An exposed β-strand poses a particular chemical problem: its backbone offers hydrogen bonds that water already satisfies, and its side chains mix greasy surfaces with charges. A binder must replace that water without stranding polar groups. Here the target is a MucBP domain-containing protein from Lactobacillales, possibly a single domain of it, and the binder is an 85-residue miniprotein. All structures here are computed, so every effect on binding is a prediction rather than a measurement.

Target sequence: VGLPYESEPKEIPGWYVPETPSNAHGIFSEDPQEVLYVYDRSDAAPVTVKYEDTKGNQLSEPTILSGKVGLPYESEPKEIPGWYVPKTPSNARGIFGKEAQEVVYVYDRSDAAPVTVKYEDTKGNQLSEPTIL

Starting binder: QPPEQSYVDLGERIREAYERNPPQSDEEAYRIANEVAREYFAAMGYPSDITVQFSDEAIEDMAAVMPPEEGELFRRAQRRFRRRQ

This is the structural model for those sequences.
Amino acid sequence: VGLPYESEPKEIPGWYVPETPSNAHGIFSEDPQEVLYVYDRSDAAPVTVKYEDTKGNQLSEPTILSGKVGLPYESEPKEIPGWYVPKTPSNARGIFGKEAQEVVYVYDRSDAAPVTVKYEDTKGNQLSEPTIL
Amino acid sequence: QPPEQSYVDLGERIREAYERNPPQSDEEAYRIANEVAREYFAAMGYPSDITVQFSDEAIEDMAAVMPPEEGELFRRAQRRFRRRQ
């Protein structure tokens, strides 16, 4: 009783204390006292989504995904004419964290980009089999 | 390592941009916010020609530092346009 007490928040990865309790420091008493630390999620490092060919050349502008630590992210490939993604990256979806993350969609060229000639009526009904050139 | 991002800081920058040039449409509000975000991440060392997609939680943190009308405009603009890129 009458002696000072001090407290401090625990380090909890991915969380922070926006406002220190007003009674974080104080004086011991005969009455019970409670110090409450309220945490919120930290702002996450971005996930950079890149779109490259098999040689590492950029095919399209990167996308930055921004979120909160511990919550999920999802990326998607871009549709790039004449190119396709043979294999979806294993980290195409994941969890935002404190460290920057990178998702790379690697594109390969379509062997022969097909030209499809369609024969339809004015309502879009097929009248003949398409021709692939 | 790039400096750590702060949605409070980014939200304040977007608020200031809206105040300098009040948006006349949801599309303009999105474009202004996206330009601010692009500059913000470029200053942190990310590529300068990027698209930024904010999570709902990040949007709420940023909107919270804006006056109520501006915050609602920011949320609505993000909801309408972030997927169209």
């Amino acid at each position: 009783v009458g002696l000072p007490y001090e407290s401090e928040p625990k380090e909890i990865p991915g969380w922070y204390v926006p406002e220190t309790p007003s009674n974080a420091h104080g004086i011991f008493s005969e009455d019970p006292q409670e110090v409450l630390y309220v945490y919120d999620r930290s702002d996450a490092a971005p996930v950079t989504v890149k779109y490259e060919d098999t040689k590492g050349n950029q095919l399209s502008e990167p996308t930055i995904l921004s979120g909160k630590v511990g919550l999920p992210y999802e990326s998607e490939p871009k549709e790039i004419p004449g190119w396709y993604v043979p294999k979806t990256p294993s980290n195409a979806r994941g969890i935002f964290g404190k460290e920057a993350q990178e998702v790379v969609y690697v594109y390969d060229r379509s062997d022969a980009a097909p030209v499809t000639v369609k024969y339809e009526d004015t309502k879009g009904n097929q009248l003949s089999e398409p021709t692939i050139l | 390592q790039p400096p750590e991002q702060s949605y409070v800081d980014l939200g304040e920058r977007i608020r200031e941009a809206y105040e300098r040039n009040p948006p006349q449409s949801d599309e303009e509000a999105y474009r202004i916010a996206n330009e601010v975000a692009r500059e913000y991440f470029a200053a942190m060392g990310y590529p300068s020609d990027i698209t930024v997609q904010f999570s709902d939680e990040a949007i709420e943190d940023m909107a919270a530092v804006m006056p109520p009308e501006e915050g609602e405009l920011f949320r609505r603009a993000q909801r309408r346009f972030r997927r169209r890129q």

At the start, binder residues Thr51, Gln53 and Ser55 form backbone hydrogen bonds with target Pro62, Ile64 and Ser66. The binder's Phe41 and Tyr46 cover target Pro46 and Ile64, while its N-terminal region and third helix meet the surface around target Asp43 and Lys68. Each variant is built on the running best and compared with it.

The first variant changes glutamate 57 to glutamine and is predicted to bind far worse. Binder Glu57, in the third helix, rests against target Leu71; with glutamine, no reliable complex emerges. The two side chains are nearly the same shape, which suggests that the charge matters, perhaps because target Lys68 lies nearby.

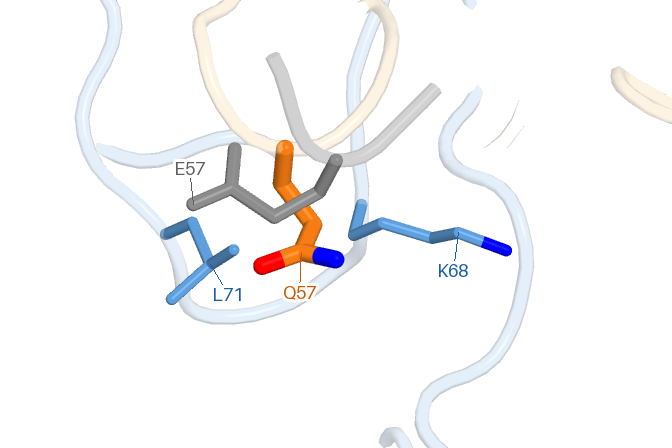
Glutamate 57 to glutamine beside target Lys68 and Leu71, with the old side chain gray, the new one orange and target residues blue. Dashes in these pictures mark polar contacts in a single prediction; some don't hold up in repeat predictions, and the text doesn't count them.

Changing glutamate 57 to methionine sends computed binding sharply down. Methionine might seem a natural partner for target Leu71, yet the binder has no dependable placement. Loss of the carboxylate is again a plausible cause.

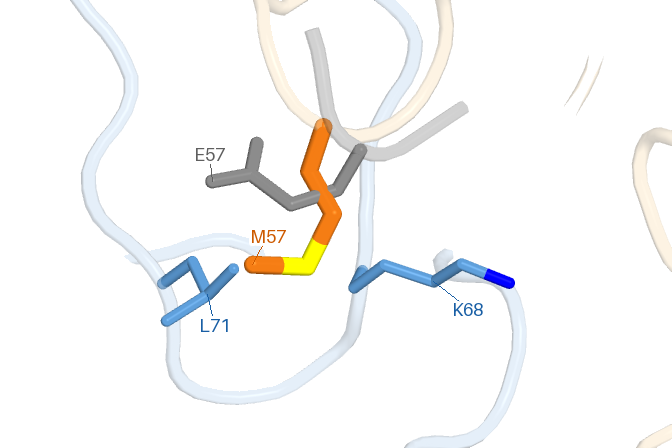
Glutamate 57 to methionine, with target Lys68 and Leu71.

With aspartate 49 to leucine and phenylalanine 54 to valine together, predicted affinity is much lower. The loop residue Asp49 sat against the like-charged target Glu61, and Phe54, on the binder's strand, lay on target Ser66. The variant's position is too uncertain to read, and neither mutation can be blamed separately.

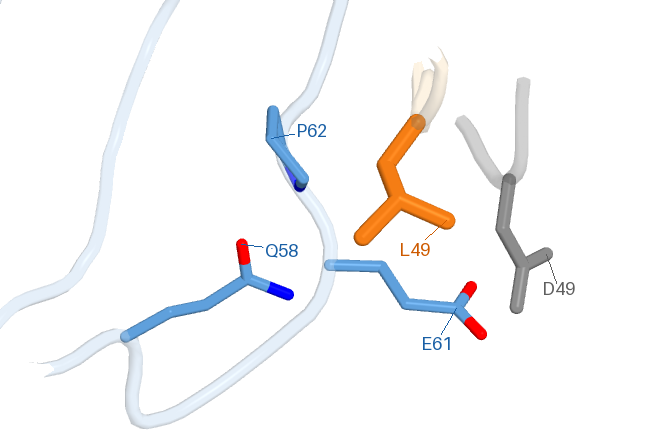
Aspartate 49 to leucine, overlaid on the earlier design's pose, with target Gln58, Glu61 and Pro62.

Mutating glutamine 5 to valine is predicted to stabilize the complex greatly. In the binder's N-terminal loop, Gln5 touched target Ala44 and hydrogen-bonded to the backbone of Asp43 and Ala44. Val5 instead uses its own backbone to bond to target Arg41. Binder Glu4 trades its salt bridge with target Lys98 for one with Arg41, and binder Val8 reaches target Pro13. A branched, less flexible residue may help this end of the chain settle differently. The variant becomes the running best.

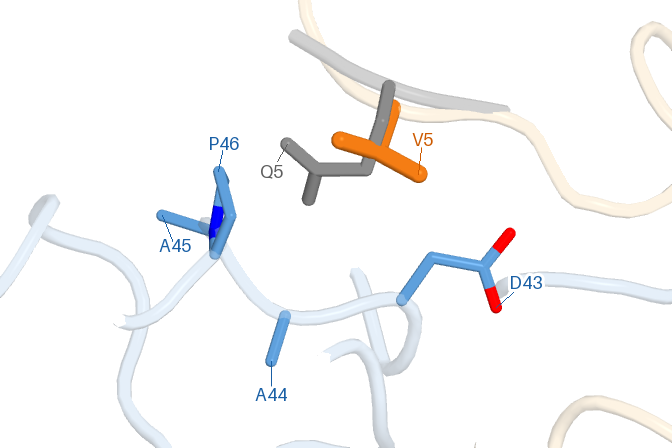
Glutamine 5 to valine, with target Asp43, Ala44, Ala45 and Pro46.

For phenylalanine 41 to methionine, computed binding falls steeply. In the binder's second helix, methionine still touches target Pro46 and Ile64, as the ring did, but a flexible chain probably covers them less well. The N-terminal contacts with target Arg41 and Pro13 also disappear.

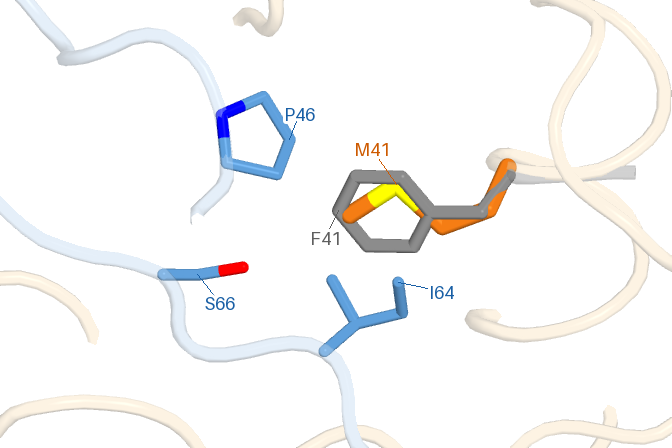
Phenylalanine 41 to methionine, with target Pro46, Ile64 and Ser66.

The variant carrying phenylalanine 41 to isoleucine is predicted to bind much worse. No credible arrangement is found, so a shorter, branched side chain seems unable to replace the ring over target Pro46 and Ile64.

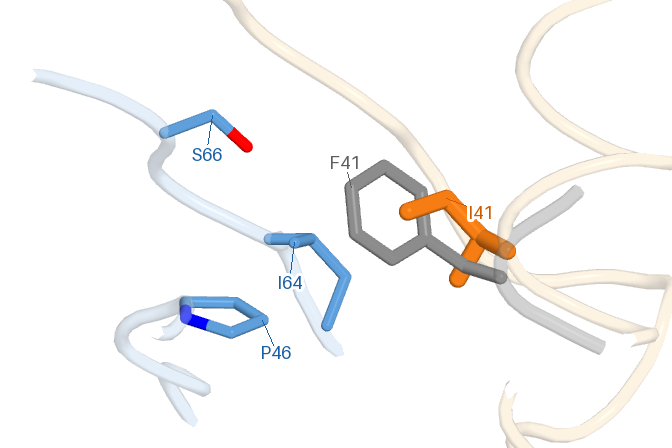
Phenylalanine 41 to isoleucine, with target Pro46, Ile64 and Ser66.

Replacing phenylalanine 41 with leucine is predicted to destabilize the complex severely. Leucine suits a helix better than isoleucine, yet the binder's placement is again unresolved. Hydrophobicity alone appears insufficient for this patch.

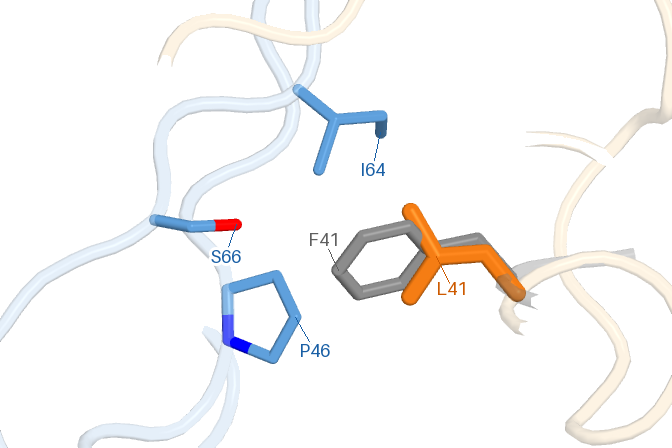
Phenylalanine 41 to leucine, with target Pro46, Ile64 and Ser66.

Serine 55 to tyrosine leaves predicted affinity about the same. Just past the binder's strand, tyrosine keeps the backbone-to-backbone bond with target Ser66 but loses serine's additional bond there. It lies against target Leu65, Tyr73 and Phe96 and bonds to the backbone of Glu74, while binder Glu57 gains contact with target Lys68. The Arg41 and Pro13 contacts are lost. Gains and losses may cancel, and Ser55 stays.

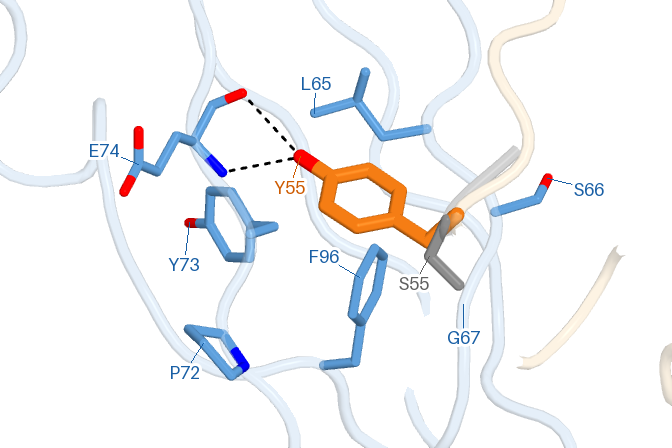
Serine 55 to tyrosine, with target Leu65, Ser66, Tyr73, Glu74, Phe96 and their neighbors.

Combining valine 8 to phenylalanine with isoleucine 50 to leucine lowers computed binding. In the binder's first helix, Phe8 finds no lasting partner where valine touched target Pro13. In the loop before the strand, Leu50 keeps target Ile64 but loses Pro62. Binder Glu4 returns from Arg41 to Lys98, and binder Asp61 approaches the like-charged target Asp40. Either mutation could be responsible.

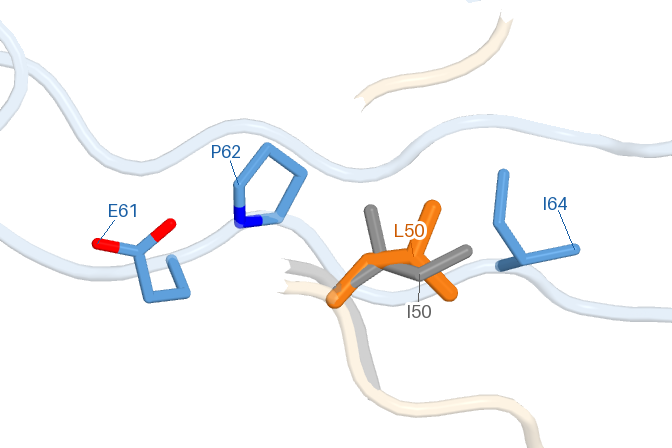
Isoleucine 50 to leucine, with target Glu61, Pro62 and Ile64.

Valine 5 to alanine, paired with arginine 83 to alanine, gives far lower predicted affinity. Val5 bonded to target Arg41 through its backbone, and Arg83, near the binder's C-terminus, only grazed target Glu76. No trustworthy complex remains. Losing valine's branching could matter, but the two effects cannot be separated.

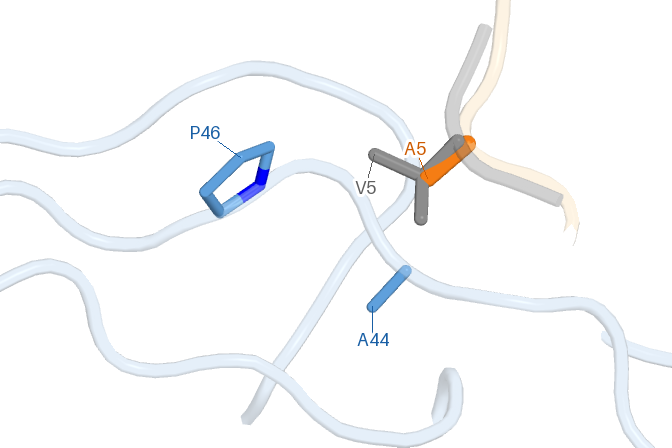
Valine 5 to alanine, with target Ala44 and Pro46.

When valine 52 becomes phenylalanine, the binder is predicted to bind far worse. This strand position still touches target Ile64, and binder Thr51 gains a hydrogen bond to target Thr63, but the Arg41 and Pro13 contacts go. The ring may be too bulky beside the paired strands, although the contacts do not establish this.

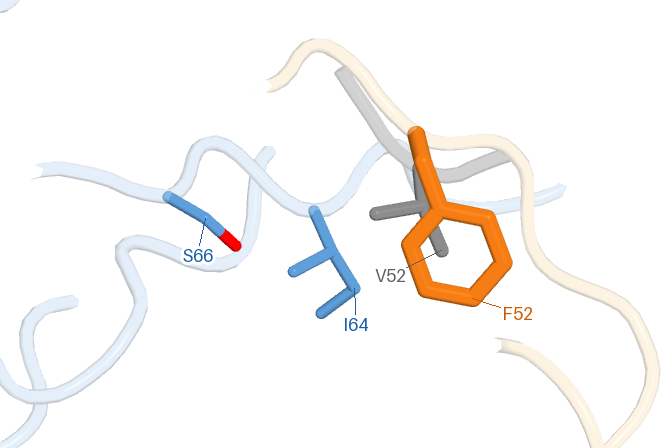
Valine 52 to phenylalanine, with target Ile64 and Ser66.

Phenylalanine 41 to tryptophan brings a large drop in computed binding. The bigger ring still meets target Pro46 and Ile64. Binder Val5 now touches target Asp43, binder Asp61 nears target Asp40, and the Arg41 and Pro13 contacts vanish. Taken with the aliphatic replacements, this suggests a need for phenylalanine's particular size and flat shape.

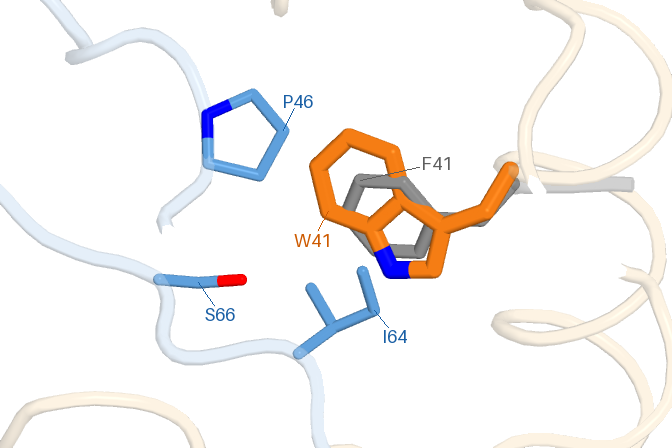
Phenylalanine 41 to tryptophan, with target Pro46, Ile64 and Ser66.

With tyrosine 7 to leucine, predicted affinity is higher. Tyr7, in the binder's first helix, touched target Asp43, Ser66, Gly67 and Lys68 and bonded to the Gly67 backbone. Leucine keeps only the packing and backbone hydrogen bond with Asp43, and binder Asp61 moves near target Asp40. The contacts do not explain the gain, though leucine may favor the helix or fit more easily. The Arg41 and Pro13 contacts are lost here too, so their loss alone is unlikely to explain the earlier declines. This is the new running best.

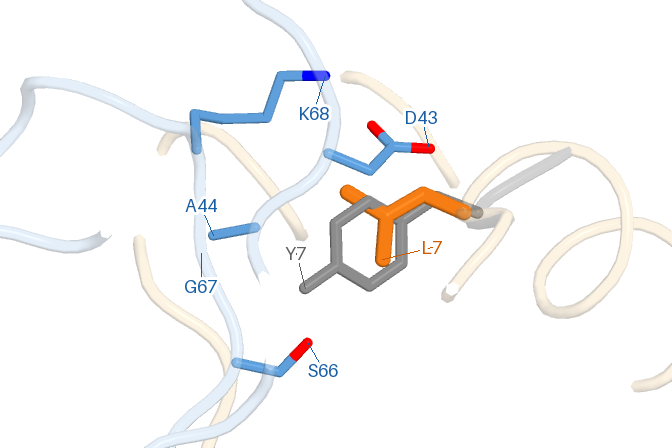
Tyrosine 7 to leucine, with target Asp43, Ala44, Ser66, Gly67 and Lys68.

Turning glutamate 57 to leucine is predicted to weaken binding. Leucine preserves the contact with target Leu71, but binder Asp61 no longer lies against target Lys68. Every replacement tried here removes a negative charge, consistent with an electrostatic role, although Glu57 shows no salt bridge.

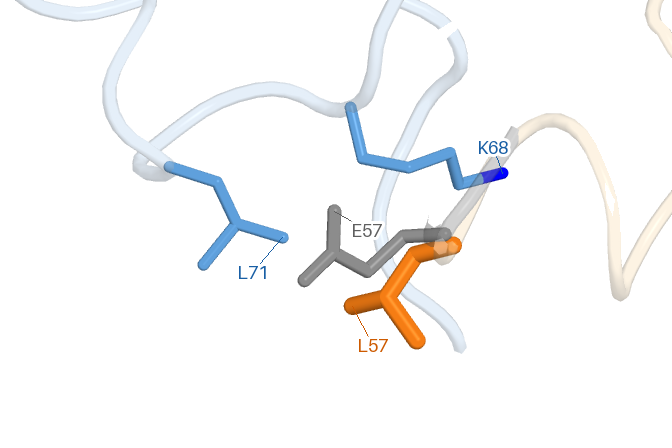
Glutamate 57 to leucine, with target Lys68 and Leu71.

After aspartate 49 to asparagine, computed binding is essentially unchanged. The amide rests on target Glu61 without the like-charge pairing. That repulsion may cost little in a loop open to water, and Asp49 is retained.

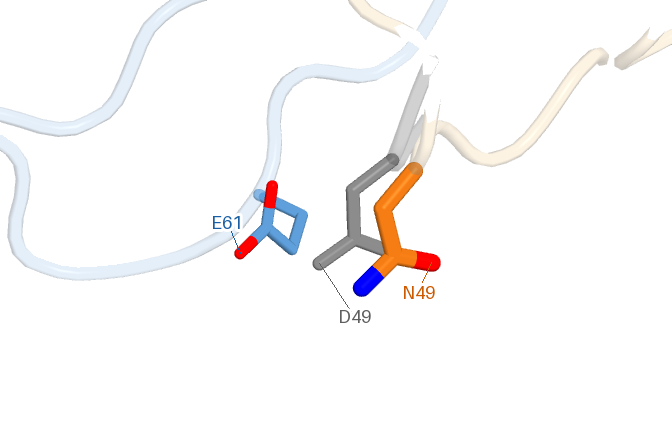
Aspartate 49 to asparagine, with target Glu61.

Isoleucine 50 to threonine, together with aspartate 61 to serine, is predicted to stabilize the complex. Thr50, branched like isoleucine, keeps target Pro62 and Ile64. In the binder's third helix, Ser61 replaces the salt bridge to target Lys68 with a hydrogen bond and removes a negative charge near target Asp40 and Asp43. Binder Phe41 gains target Ser66, Pro47 gains Thr48, and Tyr46 trades Ile64 for Ala100, while Val5 loses a contact with target Pro46. Relief of repulsion is plausible, but neither mutation can take sole credit. Both enter the running best.

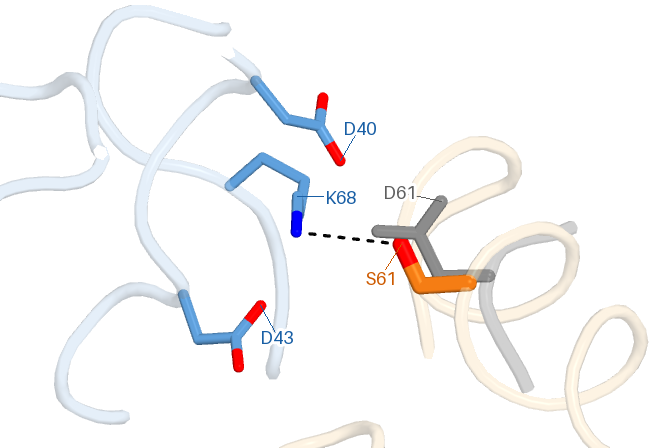
Aspartate 61 to serine, with target Asp40, Asp43 and Lys68.

Mutating threonine 50 to glutamate makes predicted affinity far lower. Threonine sat on target Pro62 and Ile64, whereas glutamate yields no convincing complex. A carboxylate probably suits neither that nonpolar surface nor the neighboring target Glu61.

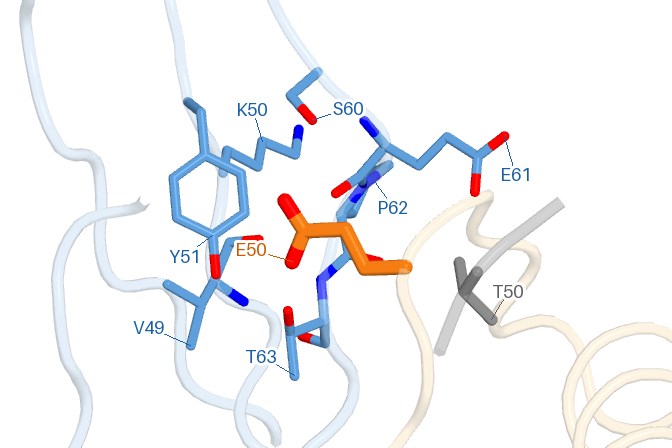
Threonine 50 to glutamate, overlaid on the earlier design's pose, with target Glu61, Pro62, Thr63 and surrounding residues.

The best design overall carries Val5, Leu7, Thr50 and Ser61. Its interface is modeled with confidence, and it is predicted to bind far better than the starting binder.

Final binder: QPPEVSLVDLGERIREAYERNPPQSDEEAYRIANEVAREYFAAMGYPSDTTVQFSDEAIESMAAVMPPEEGELFRRAQRRFRRRQ

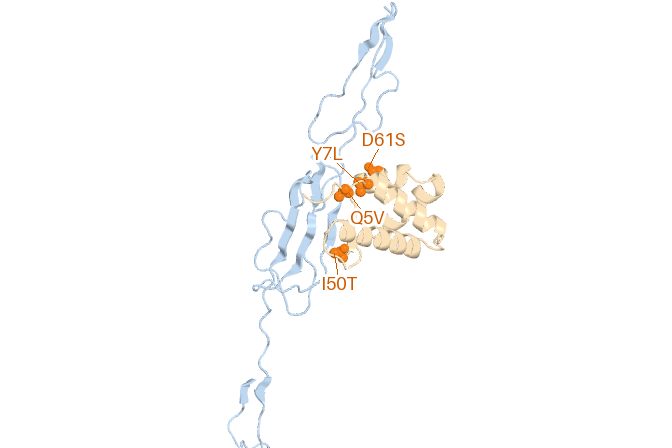
The final complex, with the target pale blue, the binder pale orange and side chains that differ from the start as orange spheres.

For this target, the predictions favor backbone pairing from binder positions 51, 53 and 55 to target Pro62, Ile64 and Ser66, supported by compact Val52 and by Phe54. They favor phenylalanine at binder position 41 over target Pro46 and Ile64, with Tyr46 alongside, and an uncharged, β-branched residue at 50. Near target Lys68, they prefer glutamate at 57 and, at least alongside Thr50, a small neutral hydrogen-bonding residue at 61. Leucine suits position 7 against target Asp43, and valine suits position 5, although it has no steady target contact in the final model. Positions 49 and 55 tolerate asparagine and tyrosine, respectively, without predicted gain. The changes to avoid are reshaping Phe41, putting a bulky ring at 52, neutralizing Glu57 and placing an acid at 50.